Interviewer: The target is a DUF1307 domain-containing protein from Eubacteriales: MKKMVGLALAALMLVGCSSGGGGGSAETVKCSGTMEGLDATVNLEFDGDEKLTGLEMIMSMDMGSEEDASQLEGQESYFAEALGVDESTVDIKVDGSEIEITVDMNRSQMQDSDLFGDVDLDASKEEMIKSMEDDAGLTCQE

The starting design is a 64-residue minibinder: NKKIEKLPETLKKIRKNFREKIKKEEKKEKKKKKKKEKKKERRKRLALAVKLLRDMMRAIKDLL

Predicted structure:
Amino acid sequence: MKKMVGLALAALMLVGCSSGGGGGSAETVKCSGTMEGLDATVNLEFDGDEKLTGLEMIMSMDMGSEEDASQLEGQESYFAEALGVDESTVDIKVDGSEIEITVDMNRSQMQDSDLFGDVDLDASKEEMIKSMEDDAGLTCQE
Amino acid sequence: NKKIEKLPETLKKIRKNFREKIKKEEKKEKKKKKKKEKKKERRKRLALAVKLLRDMMRAIKDLL
Repeated sequence: MKKMVGLALAALMLVGCSSGGGGGSAETVKCSGTMEGLDATVNLEFDGDEKLTGLEMIMSMDMGSEEDASQLEGQESYFAEALGVDESTVDIKVDGSEIEITVDMNRSQMQDSDLFGDVDLDASKEEMIKSMEDDAGLTCQE
Repeated sequence: NKKIEKLPETLKKIRKNFREKIKKEEKKEKKKKKKKEKKKERRKRLALAVKLLRDMMRAIKDLL
């Protein structure tokens, strides 16, 4: 027997040697539930060092009529001003009698806002999840 | 005569109440000397921001 048979398991994944400087990978923590009759979702976005990089709030409710819901089309600026955020971060979608308001902010937009001006954006991921679960009544999934 | 024209004033009232809540929490934090109690009150501020949006949306339904 003179033939050597090498079984080469082509390990196609050699691009990822462990990095000595980086943390983990980025992640989004989705927190959701019902807040006094509204469907609510808060997406917390973290970088690989668990530093908050973004936040998205999505809330929806049924207005009970398409006439009432349609009055909110194009009214993002009123909400943005009242919330203390930039208008570009607010979106209103109207579908039948249902409205959905989304506030989507990156870290610098949160730091510049009145809405999050008193929020500790350097709190740990675990503390932010606890805020959503214990203080907002949402259920978070990592 | 659109009810939506009252939207800015309605939202301003909600924001004023929110700022008053923040001021009350700041006074409570200054009175609390325990580190754990101060951290718990600061944690609630993220939830309060989320609740502000909730309160504004609920107020819209009552307005319209």

Where do they meet?

Designer: Every structure and outcome here is computed, and none of these binders has been made or assayed. The binder's second helix lies along a hydrophobic surface that includes the target's Met57, Met59, Phe79, Leu83 and Phe116, edged by acidic Glu36, Asp118 and Asp135. Its first helix reaches the target's Tyr78. Each design modifies the parent, meaning the best design so far.

Interviewer: What does R43K/A49S do?

Designer: Binder Arg43 forms a salt bridge with target Asp135, and Ala49 sits against target Leu115 and Phe116. The design is a far poorer predicted binder, with no reliable placement on the target. Lysine may not reproduce arginine's contacts, or serine's hydroxyl may suit those greasy neighbours badly.

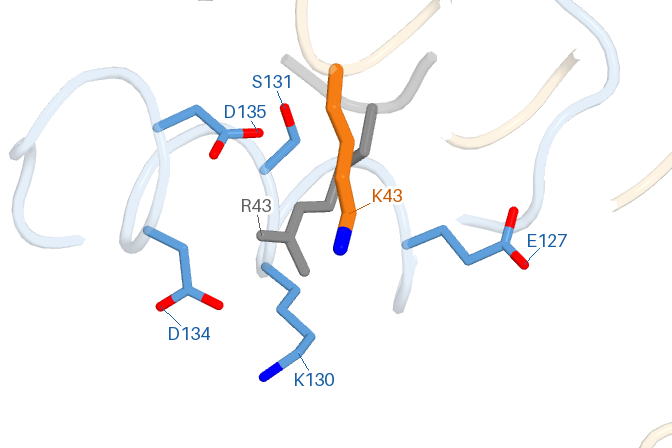
R43K near target Glu127, Ser131 and Asp135, with the old side chain gray, the new one orange and target residues blue. These views use one predicted model apiece and draw its polar contacts as dashes; the discussion ignores those that don't recur across predictions.

Interviewer: And K12R/K44R?

Designer: Binder Lys12 has no steady partner, while Lys44 rests on target Asp135. This gives a poorer predicted binder whose pose is uncertain. Both changes preserve charge, so arginine's bulkier tip may be the difficulty.

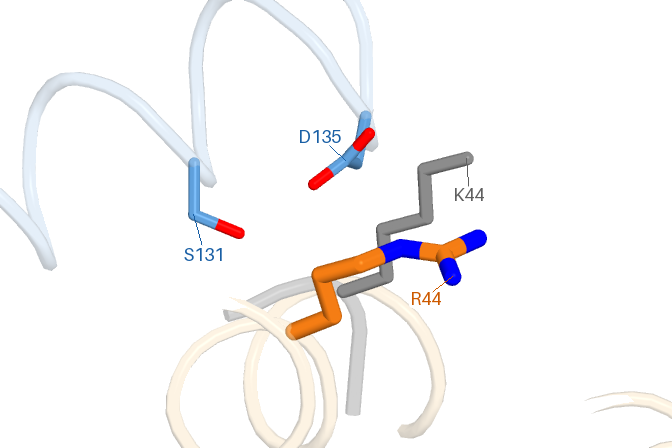
K44R beside target Ser131 and Asp135.

Interviewer: What about R45F/V50A?

Designer: Binder Arg45 touches target Asp118, and Val50 nestles among target Met35, Val42, Met57 and Met132. The result is a much poorer predicted binder, without a dependable pose. Alanine probably underfills the pocket, and phenylalanine removes a positive charge beside an acid; either could matter.

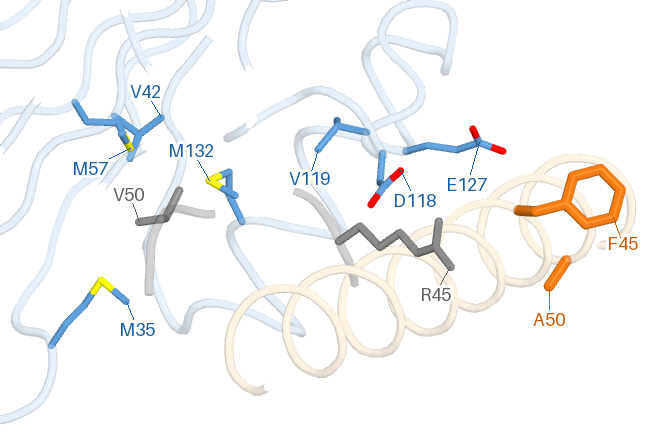
R45F/V50A laid onto the parent's pose, near target Asp118, Met35, Val42 and Met132.

Interviewer: How does I4Q fare?

Designer: Ile4, early in the binder's first helix, leans on target Gln71. The design is a poorer predicted binder. Its contacts are unresolved, but a polar amide may replace isoleucine's hydrophobic packing badly.

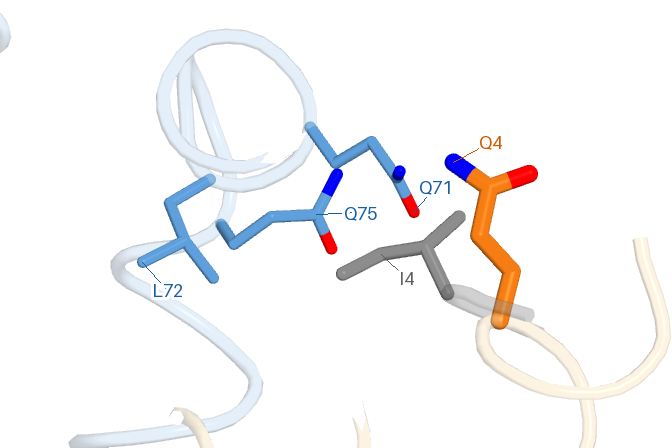
I4Q near target Gln71, Leu72 and Gln75.

Interviewer: And K12R alone?

Designer: Lys12, on that same helix, makes no lasting target contact. With arginine it is a comparable predicted binder, so the parent stays. Arg12 only grazes target Glu81. That points to K44R as the likelier liability in the earlier pair.

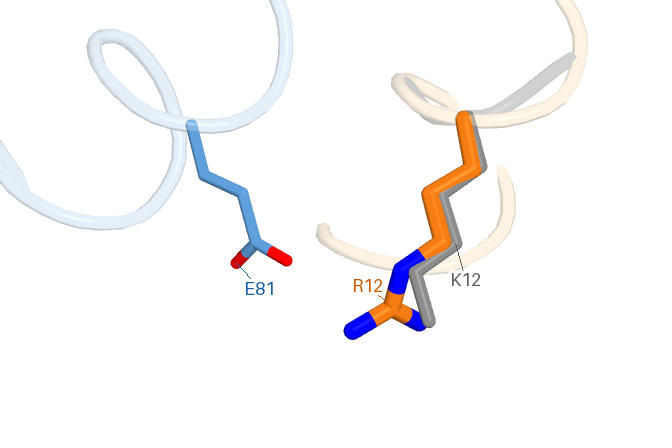
K12R beside target Glu81.

Interviewer: What happens with K44R/R45M?

Designer: These second-helix neighbours touch target Asp135 and Asp118, respectively. Changing both yields a poorer predicted binder with no trustworthy pose. K44R is again suspect, though methionine also gives up a charge near the acidic rim.

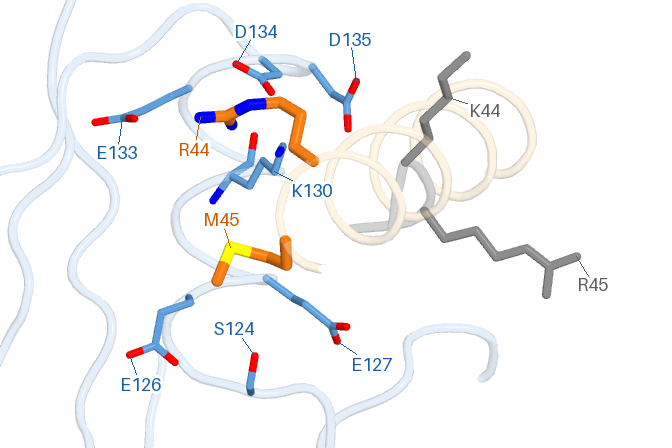
K44R/R45M laid onto the parent's pose, with target Glu127, Asp134 and Asp135.

Interviewer: What about L52F/L53F?

Designer: Binder Leu52 contacts target Leu83 and Leu115, while Leu53 meets target Met57, Met59 and Leu83. This is a better predicted binder and becomes the parent. Both phenylalanines keep those partners, and Phe53 also reaches target Phe79, Ile101 and Val103. The larger rings plausibly fill spare hydrophobic space, although neither change is isolated.

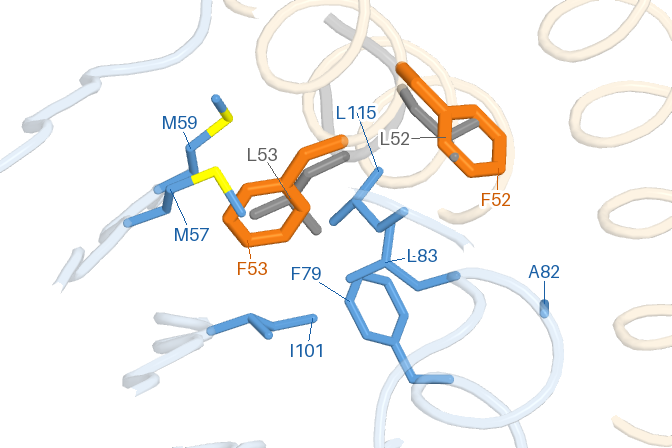
L52F/L53F among target Met57, Met59, Phe79, Leu83 and Leu115.

Interviewer: And R54M/M56L?

Designer: Binder Arg54 lies against target Met35 and Met59 and pairs with Glu36; binder Met56 touches target Phe79, Ala82 and Leu83. The design is a poorer predicted binder. Leu56 keeps those neighbours, and Met54 adds target Leu38, Ala40 and Ala136 but loses the salt bridge. Extra hydrophobic contact may not repay that loss.

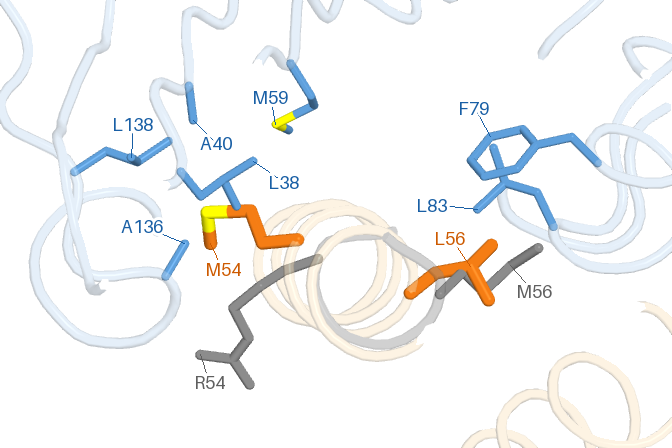
R54M/M56L among target Leu38, Ala40, Met59, Phe79 and Leu83.

Interviewer: What does T10V/I14V do?

Designer: Neither Thr10 nor Ile14, in the binder's first helix, steadily touches the target. The pair makes a better predicted binder and is carried forward. The valines also stay off the target, while binder Leu7 and Arg45 pick up contact with target Tyr78 and Asp118. Any benefit seems indirect, and the contacts leave its cause unclear.

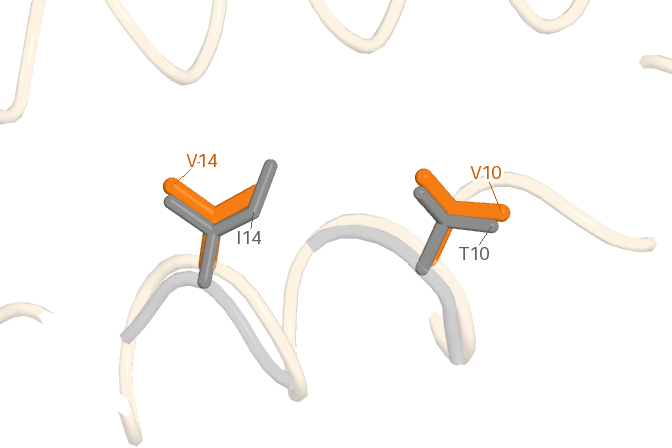
T10V/I14V, with no target residue close enough to draw.

Interviewer: How about R19M/K28R?

Designer: Binder Arg19 forms a salt bridge with target Asp118, whereas Lys28 has no regular partner. A poorer predicted binder results. Neither new residue holds a target contact, so the missing bridge is a plausible cause.

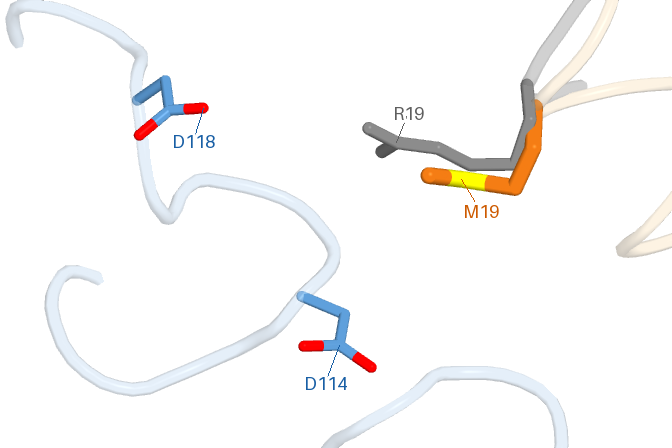
R19M near target Asp114 and Asp118.

Interviewer: And R58P?

Designer: Binder Arg58 hydrogen-bonds to the backbone of target Glu36. With proline, the design is a far poorer predicted binder and cannot be placed confidently. Proline lacks the backbone hydrogen a helix needs, so it probably distorts the main contact helix.

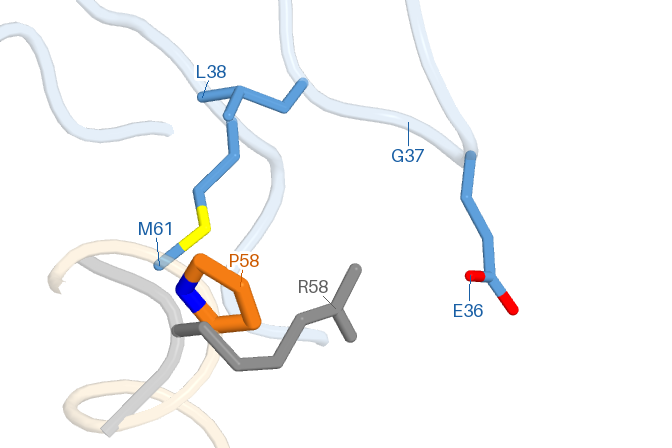
R58P near target Glu36, Gly37 and Leu38.

Interviewer: What about K44R/A49L?

Designer: Binder Lys44 meets target Asp135, and Ala49 faces target Leu115 and Phe116. This is a much poorer predicted binder, with no settled pose. Position 49 may need something both small and nonpolar, but neither leucine nor serine appears there without a second change.

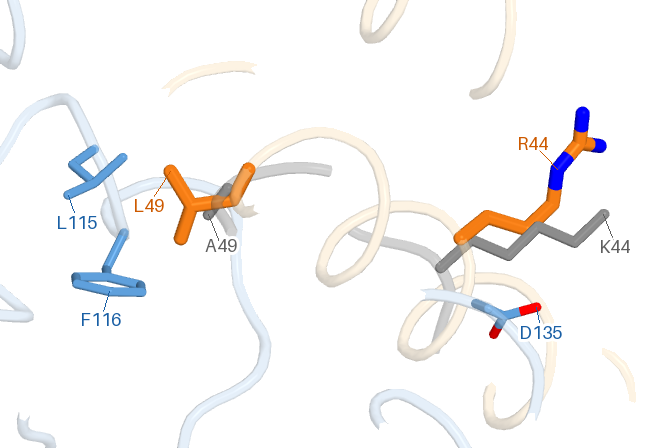
K44R/A49L laid onto the parent's pose, near target Leu115, Phe116 and Asp135.

Interviewer: How does L11N/I60V fare?

Designer: Binder Leu11 touches target Ala82, and Ile60 contacts target Met61, Leu72 and Phe79. Together the changes give a far poorer predicted binder. Val60 keeps Leu72 and Phe79, but Asn11 loses contact, and binder Leu7 and Pro8 leave target Tyr78. A polar residue at 11 may loosen that whole patch.

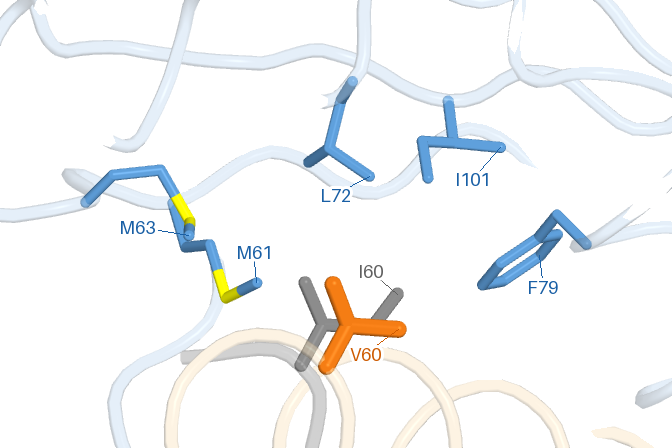
I60V among target Met61, Leu72 and Phe79.

Interviewer: And L7I/R19M?

Designer: Binder Leu7 rests on target Tyr78, while Arg19 pairs with target Asp118. The design is a much poorer predicted binder. Ile7 still meets Tyr78, but the bridge disappears and binder Ile22 leaves Asp118. Isoleucine's branching near the backbone may compound the lost charge.

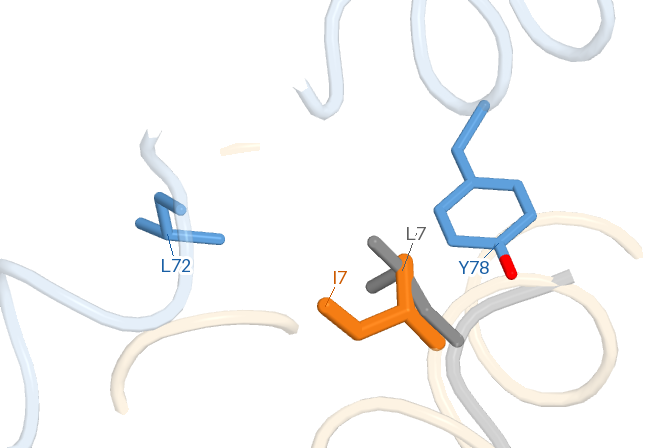
L7I beside target Leu72 and Tyr78.

Interviewer: What happens with N1S/I60V?

Designer: Binder Asn1 just brushes target Gln71, and Ile60 sits against target Met61, Leu72 and Phe79. This one is a better predicted binder and becomes the parent. Ser1 has no steady partner, Val60 retains those neighbours, and binder Leu11 gains target Tyr78. The credit cannot be divided, but valine's acceptability here implicates L11N in the earlier loss.

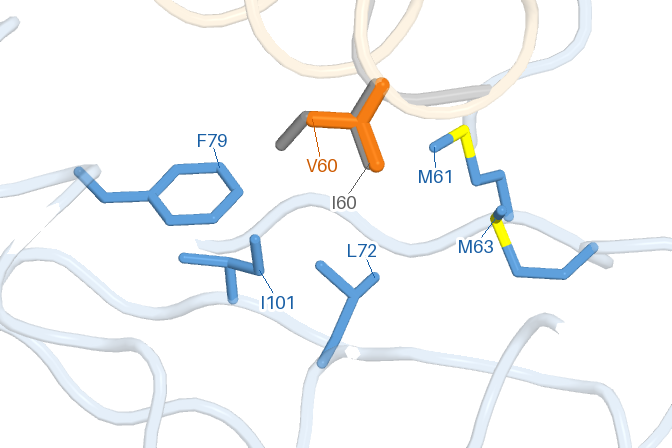
I60V with target Met61, Met63, Leu72 and Phe79.

Interviewer: What about K13E?

Designer: Lys13, in the binder's first helix, has no stable target contact. Reversing its charge produces a poorer predicted binder. Glu13 has no partner either, so contacts don't explain it; longer-range repulsion from the acidic target is one possibility.

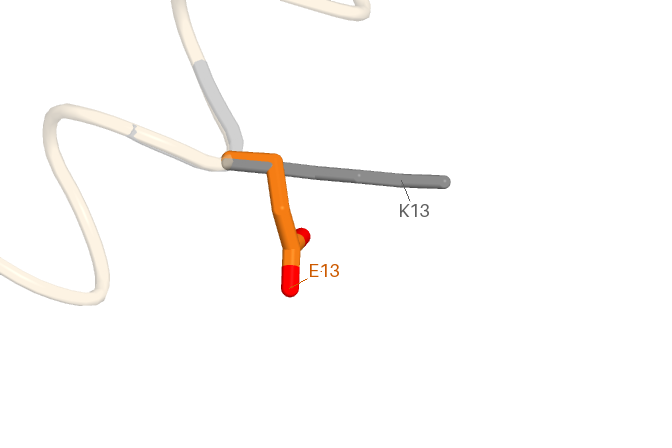
K13E, with no target residue near enough to show.

Interviewer: And E26K?

Designer: Binder Glu26 sits near target Asp118, acid beside acid. The design is a better predicted binder, and the change is kept. Lys26 lies against Asp118 and forms a salt bridge. Turning repulsion into attraction apparently outweighs the bridges lost from binder Lys39 and Arg43 to target Glu127 and Asp135.

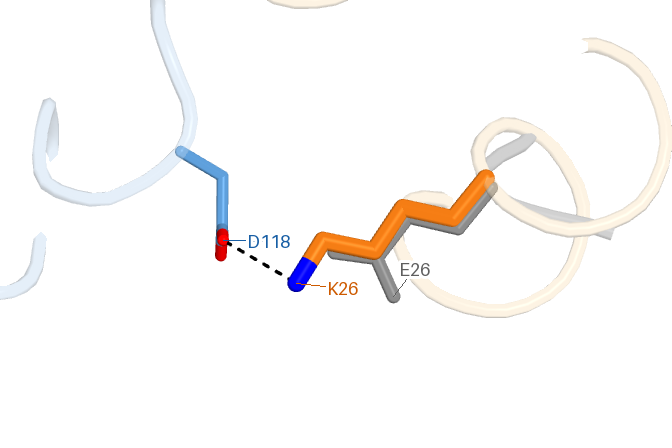
E26K beside target Asp118.

Interviewer: Which design is best overall?

Designer: The one carrying N1S/T10V/I14V/E26K/L52F/L53F/I60V: SKKIEKLPEVLKKVRKNFREKIKKEKKKEKKKKKKKEKKKERRKRLALAVKFFRDMMRAVKDLL

It is a far better predicted binder than the starting design, with a confidently modelled interface.

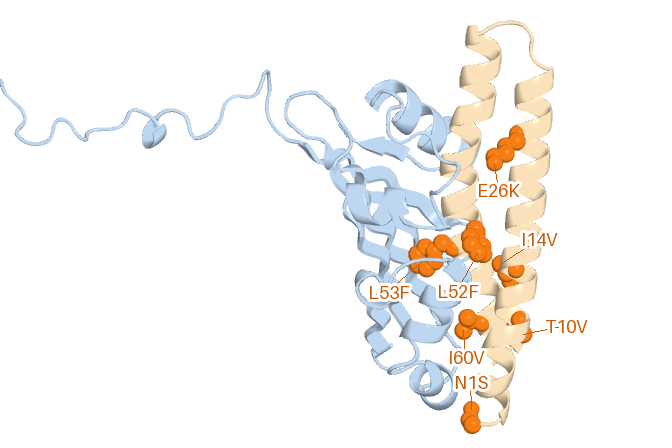
The final complex, with the target pale blue, the binder pale orange and side chains that differ from the start as orange spheres.

Interviewer: What does this target want from a binder?

Designer: The predictions favor a hydrophobic face on an unbroken second helix: binder Leu46, Val50, Met56, Met57 and Val60, with a small Ala49 and aromatic rings at 52 and 53. On the first helix, they favor nonpolar Leu7, Pro8 and Leu11 around target Tyr78.

At the rim they favor positive charges: binder Arg19 and Lys26 near target Asp114 and Asp118, Arg54 against target Glu36, and probably lysine over arginine at 44. They disfavor proline at 58, glutamine at 4 and acids at 13 or 26. Less certainly, because those changes come in pairs, they also disfavor polar residues at 11 or 49, extra bulk at 49 and a smaller side chain at 50.